Interviewer: A phenylalanine juts from this site on the DinB family protein of Exiguobacterium. How does our nanobody meet it?

The target sequence: MPDKTNTLHLFSTYLEWLDSLIDIDEATWDTPLATGKWSMKAIILHMTNWDDYLMRETVPALQTGREVVFPEFDAFNQRAIDQVERGISSHDVLAEARSTRQTLIESIERRGTLSADAEATLFHILEEFIEHDRHHEHQIDTFLHRSGQEKPS

The starting nanobody: QVQLQESGGGLVQAGGSLRLSCAASGGIIKPNAEAWFRQAPGKAREFAAGINVGRGSTDYEDSVKGRFTISRDNAKNTMYLQMNSLKPEDTAVYYCAAGLGLIDEDPFDEKYFKYWGKGTQVTVSS

Structure prediction before any mutation:
């Protein structure tokens, strides 16, 4: 069984990473990471959309003994591109990402008593999402370094 | 816990065909991504074919395109890999895997597949 306190801590470190992006200029936020790739805005919105899904669908499913169903990933992941195309500021992307992750962490902390299987399932999903966080954090950090846009510490 | 069981491996002559099956059972999670990975002797495990469970769309590693077909029977909760025009270089242990398509640009990245079968050997003789 994973260490639940450590897993929640690692899940929360995304918030600190988001804070490091505050002073990155808007043009950098809009630049695709490479030809044909997503921008920082799209990537962070994508992570926010998955956090929102966990909060609205996954945690409640586990609390009520329902099967955890994940959406068809192509259509779901396209939502971030659509949001960027409608014109969202980097400030709003960061605000939504931070608020959604914070609310999700709070909902997990207030989850109540789950079955042993549901509890284990929740924390295995969180570990996978931490790996997902690290993947995208690394992508963006590498892009910022190459672009001469270093994050403030 | 989701359990995956491969079947259909074996020995086949070059130019021949095999169909692999992967039956899924159990667990609280319904994964949205399924794939076949293979590991040739002395080599790293590599992606072969993947399927978006909800949409049915597929992706293939270049060396198997046109020869391998991934499909799914949703009623049986079973994924298949039809392997035609087999070559000796297709010799490998084939693993079925399931995961969550979280990565926007690489939904079939091996590291995001958390549910794995034990593997089935495919041997293609010349």
């Amino acid at each position: 069984m994973p260490d639940k306190t450590n897993t929640l801590h690692l899940f929360s470190t995304y918030l600190e990473w988001l804070d490091s992006l505050i002073d990155i200029d808007e043009a950098t936020w809009d630049t695709p990471l490479a030809t044909g790739k997503w921008s920082m805005k799209a990537i962070i919105l994508h992570m926010t959309n998955w956090d929102d899904y966990l909060m609205r669908e996954t945690v409640p499913a586990l609390q009520t003994g329902r099967e955890v169903v994940f959406p068809e990933f192509d259509a779901f992941n396209q939502r971030a591109i659509d949001q960027v195309e409608r014109g969202i500021s980097s400030h709003d992307v960061l605000a939504e990402a931070r608020s959604t992750r914070q609310t999700l962490i709070e909902s997990i902390e207030r989850r109540g008593t789950l079955s042993a299987d549901a509890e284990a399932t929740l924390f295995h999903i969180l570990e996978e999402f931490i790996e997902h966080d690290r993947h995208h954090e690394h992508q963006i950090d590498t892009f910022l370094h190459r672009s001469g846009q270093e994050k403030p510490s | 816990q989701v359990q995956l069981q491969e079947s259909g491996g074996g020995l086949v002559q070059a130019g021949g065909s095999l169909r692999l099956s992967c039956a899924a059972s159990g667990g609280i999670i319904k994964p949205n991504a399924e794939a076949w990975f293979r590991q040739a002797p002395g080599k790293a495990r590599e992606f072969a074919a993947g399927i978006n469970v909800g949409r049915g769309s597929t992706d293939y590693e270049d060396s198997v395109k046109g020869r391998f077909t991934i499909s799914r029977d949703n009623a049986k909760n079973t994924m298949y890999l039809q392997m035609n025009s087999l070559k000796p270089e297709d010799t490998a242990v084939y693993y079925c895997a399931a995961g969550l398509g979280l990565i926007d640009e690489d939904p079939f990245d091996e590291k995001y597949f958390k549910y794995w079968g034990k593997g089935t050997q495919v041997t293609v003789s010349s």

Designer: That is target Phe73, which CDR1, CDR2 and CDR3 all touch. Everything said here about structures and binding comes from computational prediction, not measurement. Substituted residues are always the nanobody's, and the partners they touch are the target's.

Interviewer: The first mutant changes isoleucine 29 to tryptophan, isoleucine 103 to histidine and tyrosine 112 to serine. Ile29 rests against Val68, Thr121 and Ile125, Ile103 against His132 and His135, and Tyr112 against Glu131 and His135.

Designer: Predicted affinity decreases sharply. Trp29 loses Ile125, His103 hydrogen-bonds to His135 but leaves His132, and Ser112 only grazes Glu128. Thinner packing probably explains it. The start remains the parent sequence, which is replaced only when a mutant outranks it.

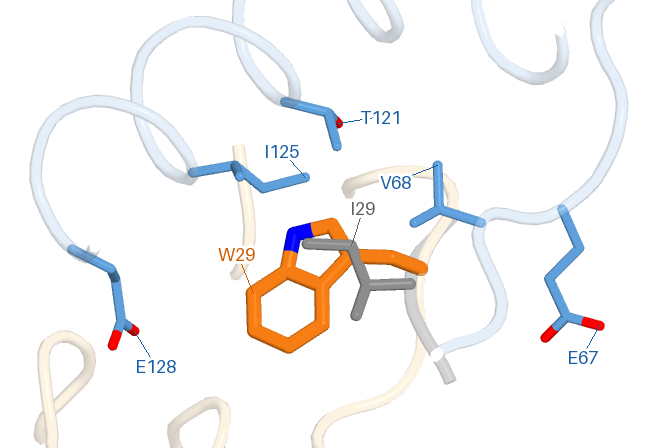
Isoleucine 29 to tryptophan, with the old side chain gray, the new one orange and target residues, including Val68, Thr121 and Ile125, blue. Dashes in these pictures mark polar contacts in a single prediction; the text counts only contacts that most of the models share.

Interviewer: What about asparagine 52 to histidine? In CDR2, Asn52 hydrogen-bonds to Glu72 and Asp74 and touches Phe73.

Designer: Predicted binding is essentially unchanged, so the parent stays. His52 makes no lasting contact, suggesting those bonds add little net benefit.

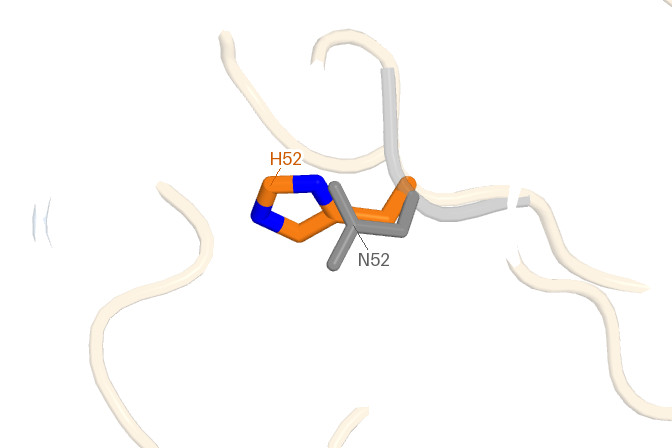
Asparagine 52 to histidine, with the old binder overlaid on the new pose and no target residue close enough to draw.

Interviewer: Next come isoleucine 28 to leucine, arginine 55 to phenylalanine and leucine 102 to arginine. Ile28 pairs backbones with Val68, Arg55 forms a salt bridge with Glu72, and Leu102 sits among Trp50, Glu128, Phe129 and His132.

Designer: This mutant is predicted to bind far worse and cannot be placed reliably. A charge in the largely aromatic surroundings of Leu102 is a plausible cause, though not an isolated one.

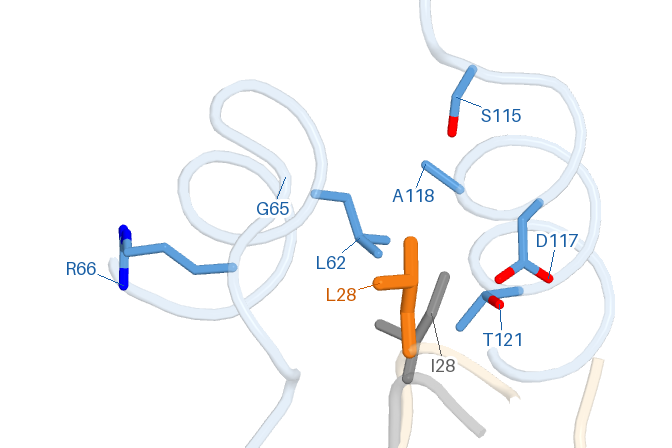
Isoleucine 28 to leucine near target Leu62, Asp117, Ala118 and Thr121.

Interviewer: And asparagine 52 to phenylalanine, leucine 100 to phenylalanine and aspartate 104 to serine? Asn52 bonds to Glu72 and Asp74, while in CDR3 Leu100 touches Phe70 and Glu128, and Asp104 touches Trp38.

Designer: A large predicted loss, with no dependable binding geometry. The added rings may crowd the interface, but no contacts confirm that.

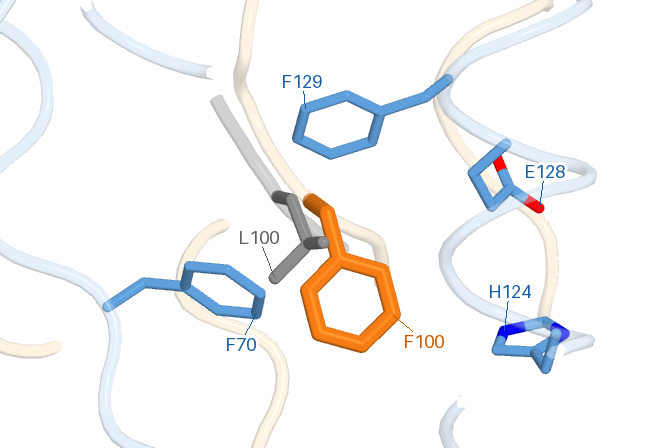
Leucine 100 to phenylalanine beside target Phe70, His124, Glu128 and Phe129.

Interviewer: Take isoleucine 29 to serine, leucine 102 to arginine and tyrosine 112 to asparagine. The originals lie against Ile125, Phe129 and His135, respectively.

Designer: Together they are predicted to diminish binding greatly, and the placement is uncertain. Each trades a hydrophobic or aromatic side chain for a more polar one, probably sacrificing packing.

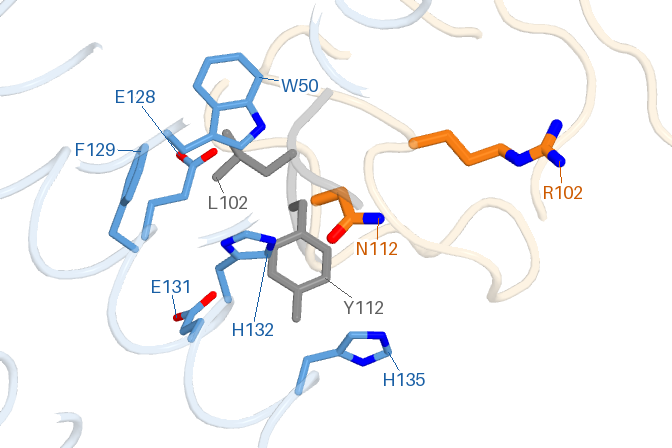
Leucine 102 to arginine and tyrosine 112 to asparagine, overlaid on the earlier pose near target Trp50, Phe129 and His135.

Interviewer: How about glycine 27 to leucine, asparagine 32 to phenylalanine and tyrosine 112 to glutamine? Gly27 has no regular partner, Asn32 touches Phe70 and Phe73 and bonds to the Pro71 backbone, and Tyr112 meets Glu131 and His135.

Designer: That mutant is far inferior by the score. Without a trustworthy pose, crowding at position 32 is only a guess.

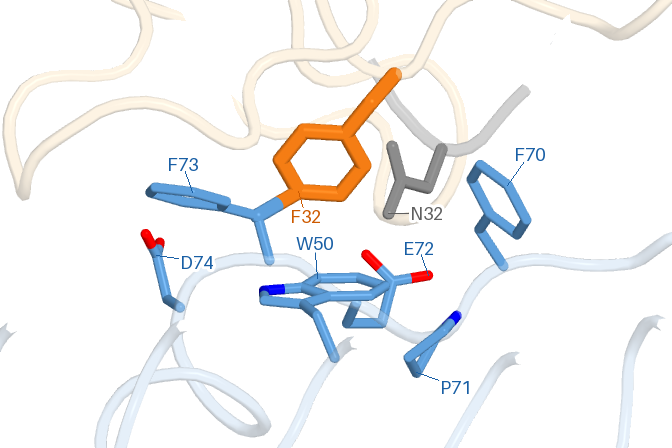
Asparagine 32 to phenylalanine near target Phe70, Pro71 and Phe73.

Interviewer: Then lysine 30 to phenylalanine and phenylalanine 108 to threonine? Lys30 lies along Glu67 and Val69, pairing backbones with Val68, and Phe108 touches Phe73.

Designer: Predicted affinity decreases steeply, and no convincing arrangement emerges to show which substitution is responsible.

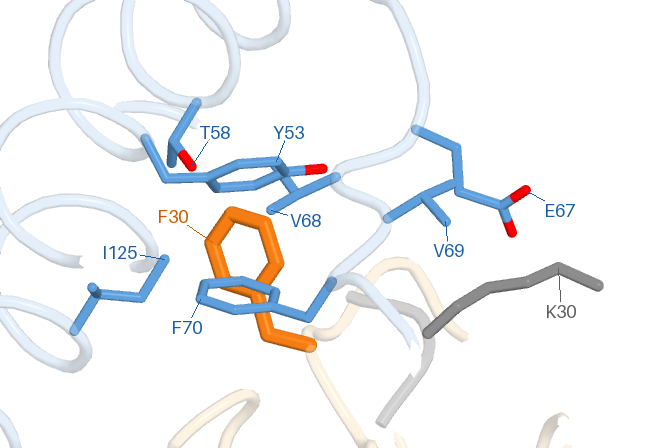
Lysine 30 to phenylalanine, overlaid on the earlier pose near target Glu67, Val68 and Val69.

Interviewer: Consider arginine 55 to lysine and glutamate 105 to aspartate. Arg55 has its salt bridge with Glu72, while Glu105 just brushes Lys37 and Gln139.

Designer: The pair is predicted to boost binding and becomes the parent sequence. Lys55 loses the bridge and merely skims Asp74, but Asp105 hydrogen-bonds to His135 and Gln139, and nanobody Gln1 gains a bond to His124. The shorter acid may position its carboxylate better, although neither substitution appears alone.

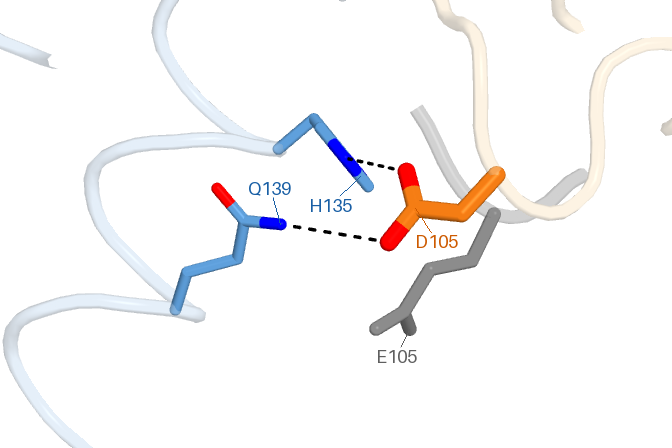
Glutamate 105 to aspartate beside target His135 and Gln139, with the old binder overlaid on the new pose.

Interviewer: Now isoleucine 28 to leucine, isoleucine 29 to valine and glycine 54 to glutamine. In this parent, Ile28 touches Leu62, Ala118 and Thr121, Ile29 touches Val68, Phe70, Thr121 and Ile125, and Gly54 has no stable contact.

Designer: Predicted affinity increases, and all three carry forward. Leu28 adds Asp117, Val29 gives up Ile125, and Gln54 lies against Phe73 while hydrogen-bonding to the backbones of Pro71 and Phe73. An amide suits exposed backbone, but the credit belongs to the set. Leu28 now looks an unlikely cause of the earlier loss.

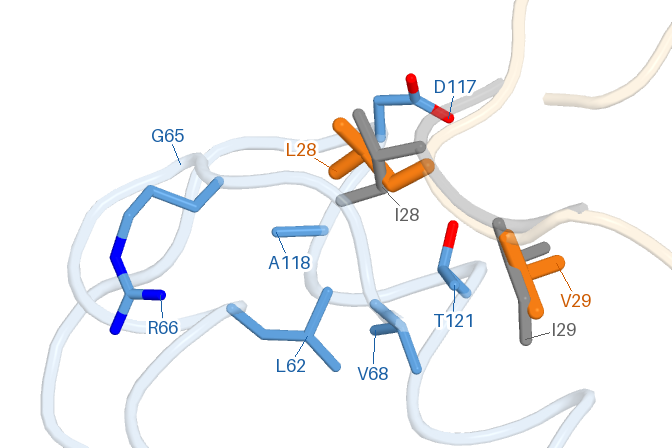
Isoleucine 28 to leucine and isoleucine 29 to valine near target Leu62, Val68, Asp117 and Thr121.

Interviewer: What does lysine 114 to serine do? Lys114 now touches Glu128 and forms a salt bridge with Glu127.

Designer: It brings a predicted gain and joins the parent sequence. Ser114 rests against His124 and hydrogen-bonds to Glu128. Elsewhere, nanobody Tyr115 loses its hydrogen bond to His124, and nanobody Asp104 nears the like-charged target Asp74. A short hydroxyl side chain may fit better than a flexible lysine, whose salt bridge competes with water.

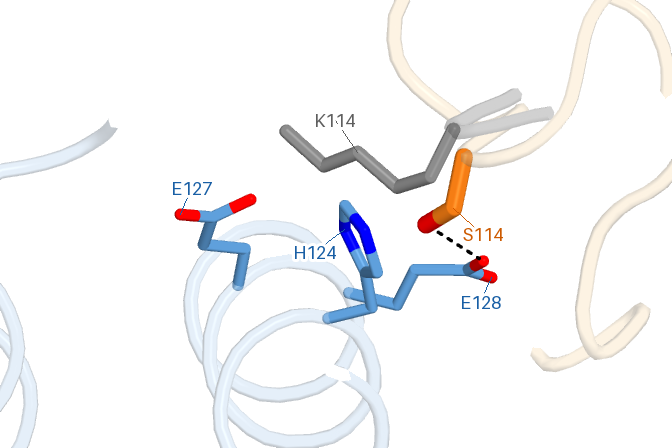
Lysine 114 to serine beside target His124, Glu127 and Glu128.

Interviewer: Next are lysine 30 to isoleucine, glutamine 54 to tyrosine and serine 114 to alanine. Lys30 touches Glu67, Gln54 bonds to Pro71 and Phe73, and Ser114 bonds to Glu128.

Designer: The predicted loss is large. Ile30 keeps Glu67 and Ala114 bonds to Glu128 through its backbone, but Tyr54 finds no consistent partner. Losing the glutamine's bonds may matter most, though the missing serine hydroxyl could contribute.

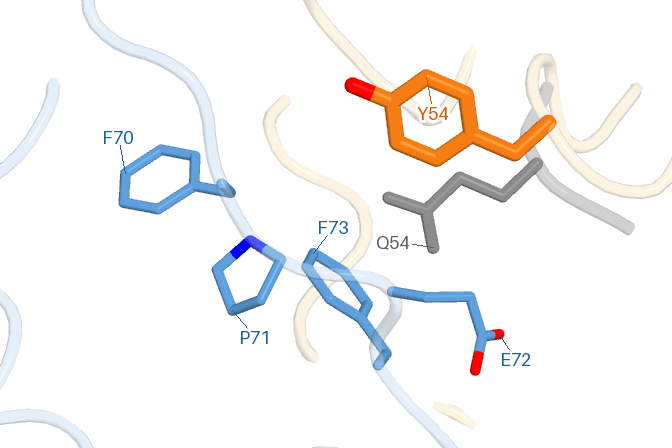
Glutamine 54 to tyrosine near target Phe70, Pro71, Glu72 and Phe73.

Interviewer: And glycine 101 to phenylalanine? Gly101 hardly reaches Phe73 and Glu128.

Designer: It is predicted to bind worse. The ring contacts Trp50, Phe70, Phe73, Ile125, Glu128 and Phe129, yet nanobody Leu100 loses Phe70 and Phe129, and nanobody Leu28 loses Thr121. It seems to displace packing that already works.

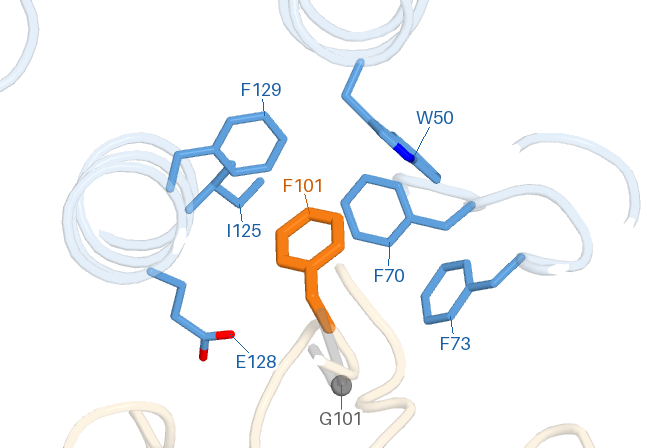
Glycine 101 to phenylalanine among target Trp50, Phe70, Phe73 and Phe129.

Interviewer: What of isoleucine 103 to valine with tyrosine 112 to histidine? Ile103 leans on His132 and His135, and Tyr112 on Glu131.

Designer: The mutant is inferior by the score. Val103 keeps both histidines, while His112 scarcely meets Glu128 and Glu131. Either smaller side chain may bury less surface.

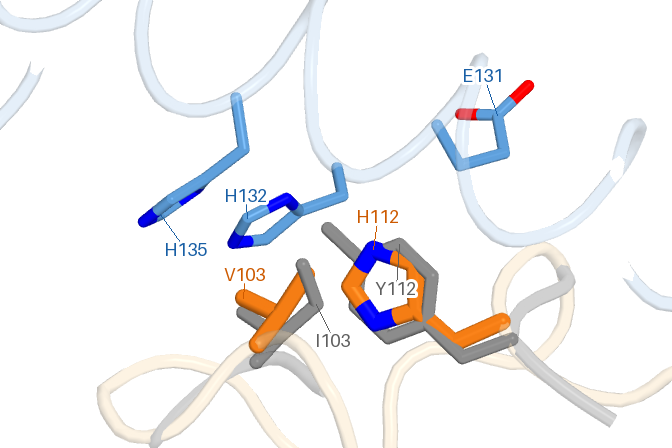
Isoleucine 103 to valine and tyrosine 112 to histidine beside target Glu131, His132 and His135.

Interviewer: How do leucine 102 to valine and tyrosine 115 to serine fare? Leu102 now touches Phe73, Glu128, Phe129 and His132, and Tyr115 touches His124.

Designer: They are predicted to diminish binding severely. Val102 only brushes Phe73, and Ser115 loses contact. Nanobody Gln1, Val29, Lys30 and Gln54 also change contacts, suggesting that the lost bulk shifts the whole interface.

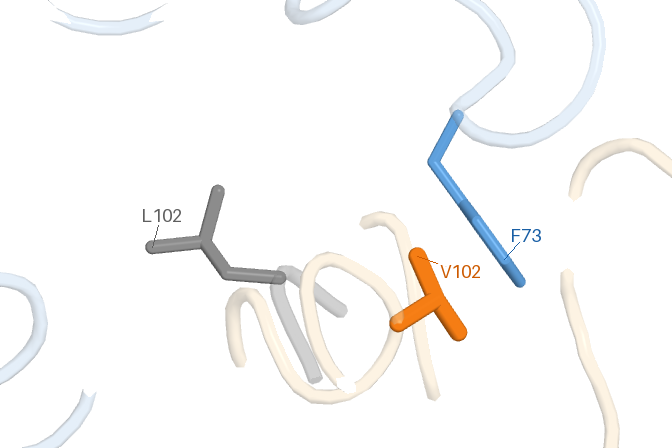
Leucine 102 to valine near target Phe73, with the old binder overlaid on the new pose.

Interviewer: Take valine 29 to methionine, lysine 30 to arginine and leucine 102 to glutamate. Val29 touches Val68, Phe70 and Thr121, Lys30 touches Glu67, and Leu102 has those same partners.

Designer: Predicted affinity decreases. Met29 reaches Ile125 but leaves Val68 and Thr121, Arg30 forms a salt bridge with Glu67, and Glu102 bonds to Asn77 but loses Glu128 and Phe129. The new polar contacts apparently cannot repay the lost packing.

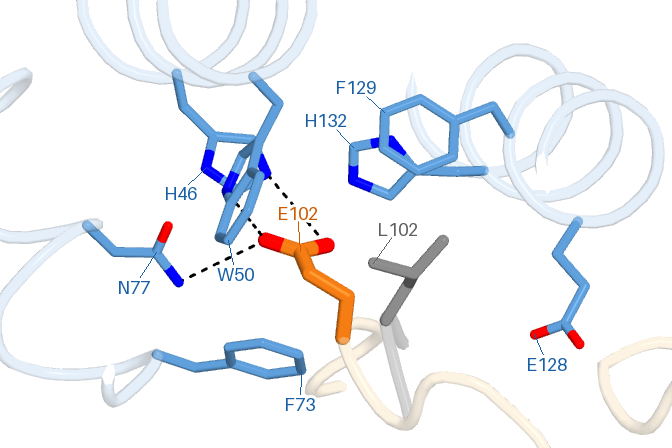
Leucine 102 to glutamate near target Phe73, Asn77, Phe129 and His132.

Interviewer: What about asparagine 32 to serine? Asn32 sits against Phe73.

Designer: A predicted loss. Ser32 still touches that ring, but nanobody Leu102 no longer does, so asparagine may help hold them together.

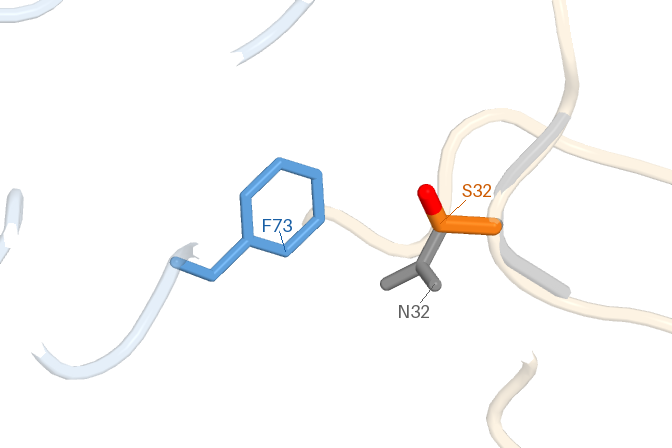
Asparagine 32 to serine beside target Phe73.

Interviewer: Then aspartate 105 to proline and serine 114 to arginine? Asp105 bonds to His135 and Gln139, and Ser114 to Glu128.

Designer: This one is predicted to bind much worse. Pro105 loses both bonds, while Arg114 trades the Glu128 bond for a salt bridge with Glu127. That resembles the earlier lysine, and proline may also distort the loop.

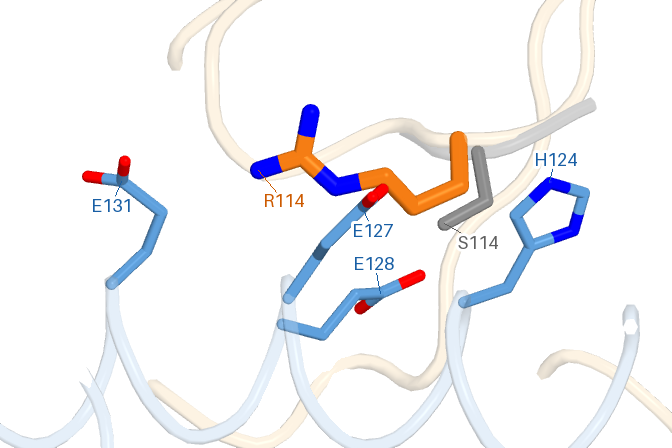
Serine 114 to arginine near target His124, Glu127, Glu128 and Glu131.

Interviewer: And lysine 111 to arginine? Lys111 rests on Glu131.

Designer: Predicted affinity holds about level, so lysine stays. Arg111 adds a salt bridge with Glu131, perhaps offset by the cost of shedding water.

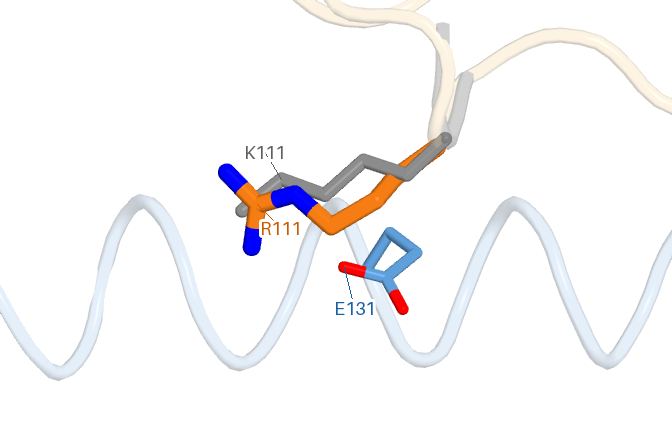
Lysine 111 to arginine beside target Glu131.

Interviewer: Which design is best overall?

Designer: The one combining isoleucine 28 to leucine, isoleucine 29 to valine, glycine 54 to glutamine, arginine 55 to lysine, glutamate 105 to aspartate and lysine 114 to serine. It is predicted to bind far better than the start, with a confidently modelled interface.

Its sequence: QVQLQESGGGLVQAGGSLRLSCAASGGLVKPNAEAWFRQAPGKAREFAAGINVQKGSTDYEDSVKGRFTISRDNAKNTMYLQMNSLKPEDTAVYYCAAGLGLIDDDPFDEKYFSYWGKGTQVTVSS

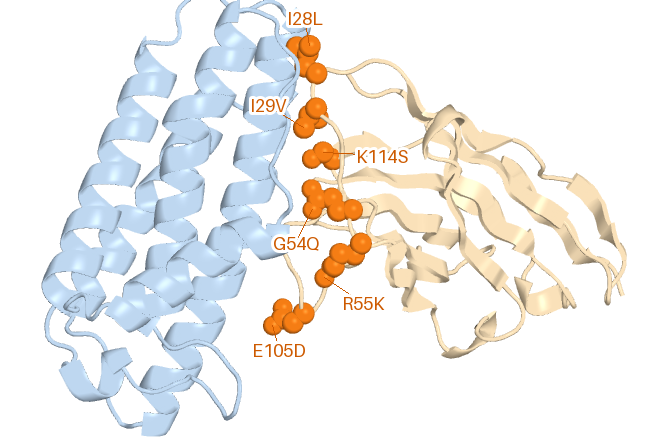
The final complex, with the target pale blue, the nanobody pale orange and side chains that differ from the start as orange spheres.

Interviewer: So what does this target want from a binder?

Designer: The predictions favor medium aliphatic side chains at nanobody positions 28 and 29, against target Leu62, Val68 and Thr121, and at 100, 102 and 103, against Phe70, Phe73, Phe129 and His132. Around that core they favor well-placed polar groups: Asn32 beside Phe73, Gln54 on the backbone of Pro71 and Phe73, Asp105 toward His135 and Gln139, and Ser114 toward Glu128. Only the serine's benefit is isolated.

They disfavor bulk at 101 and serine at 32. Combined substitutions also argue against charging or shortening Leu102 and replacing nanobody Tyr112 or Tyr115. Although the site is rich in glutamates, no mutant that adds a salt bridge brings a predicted gain.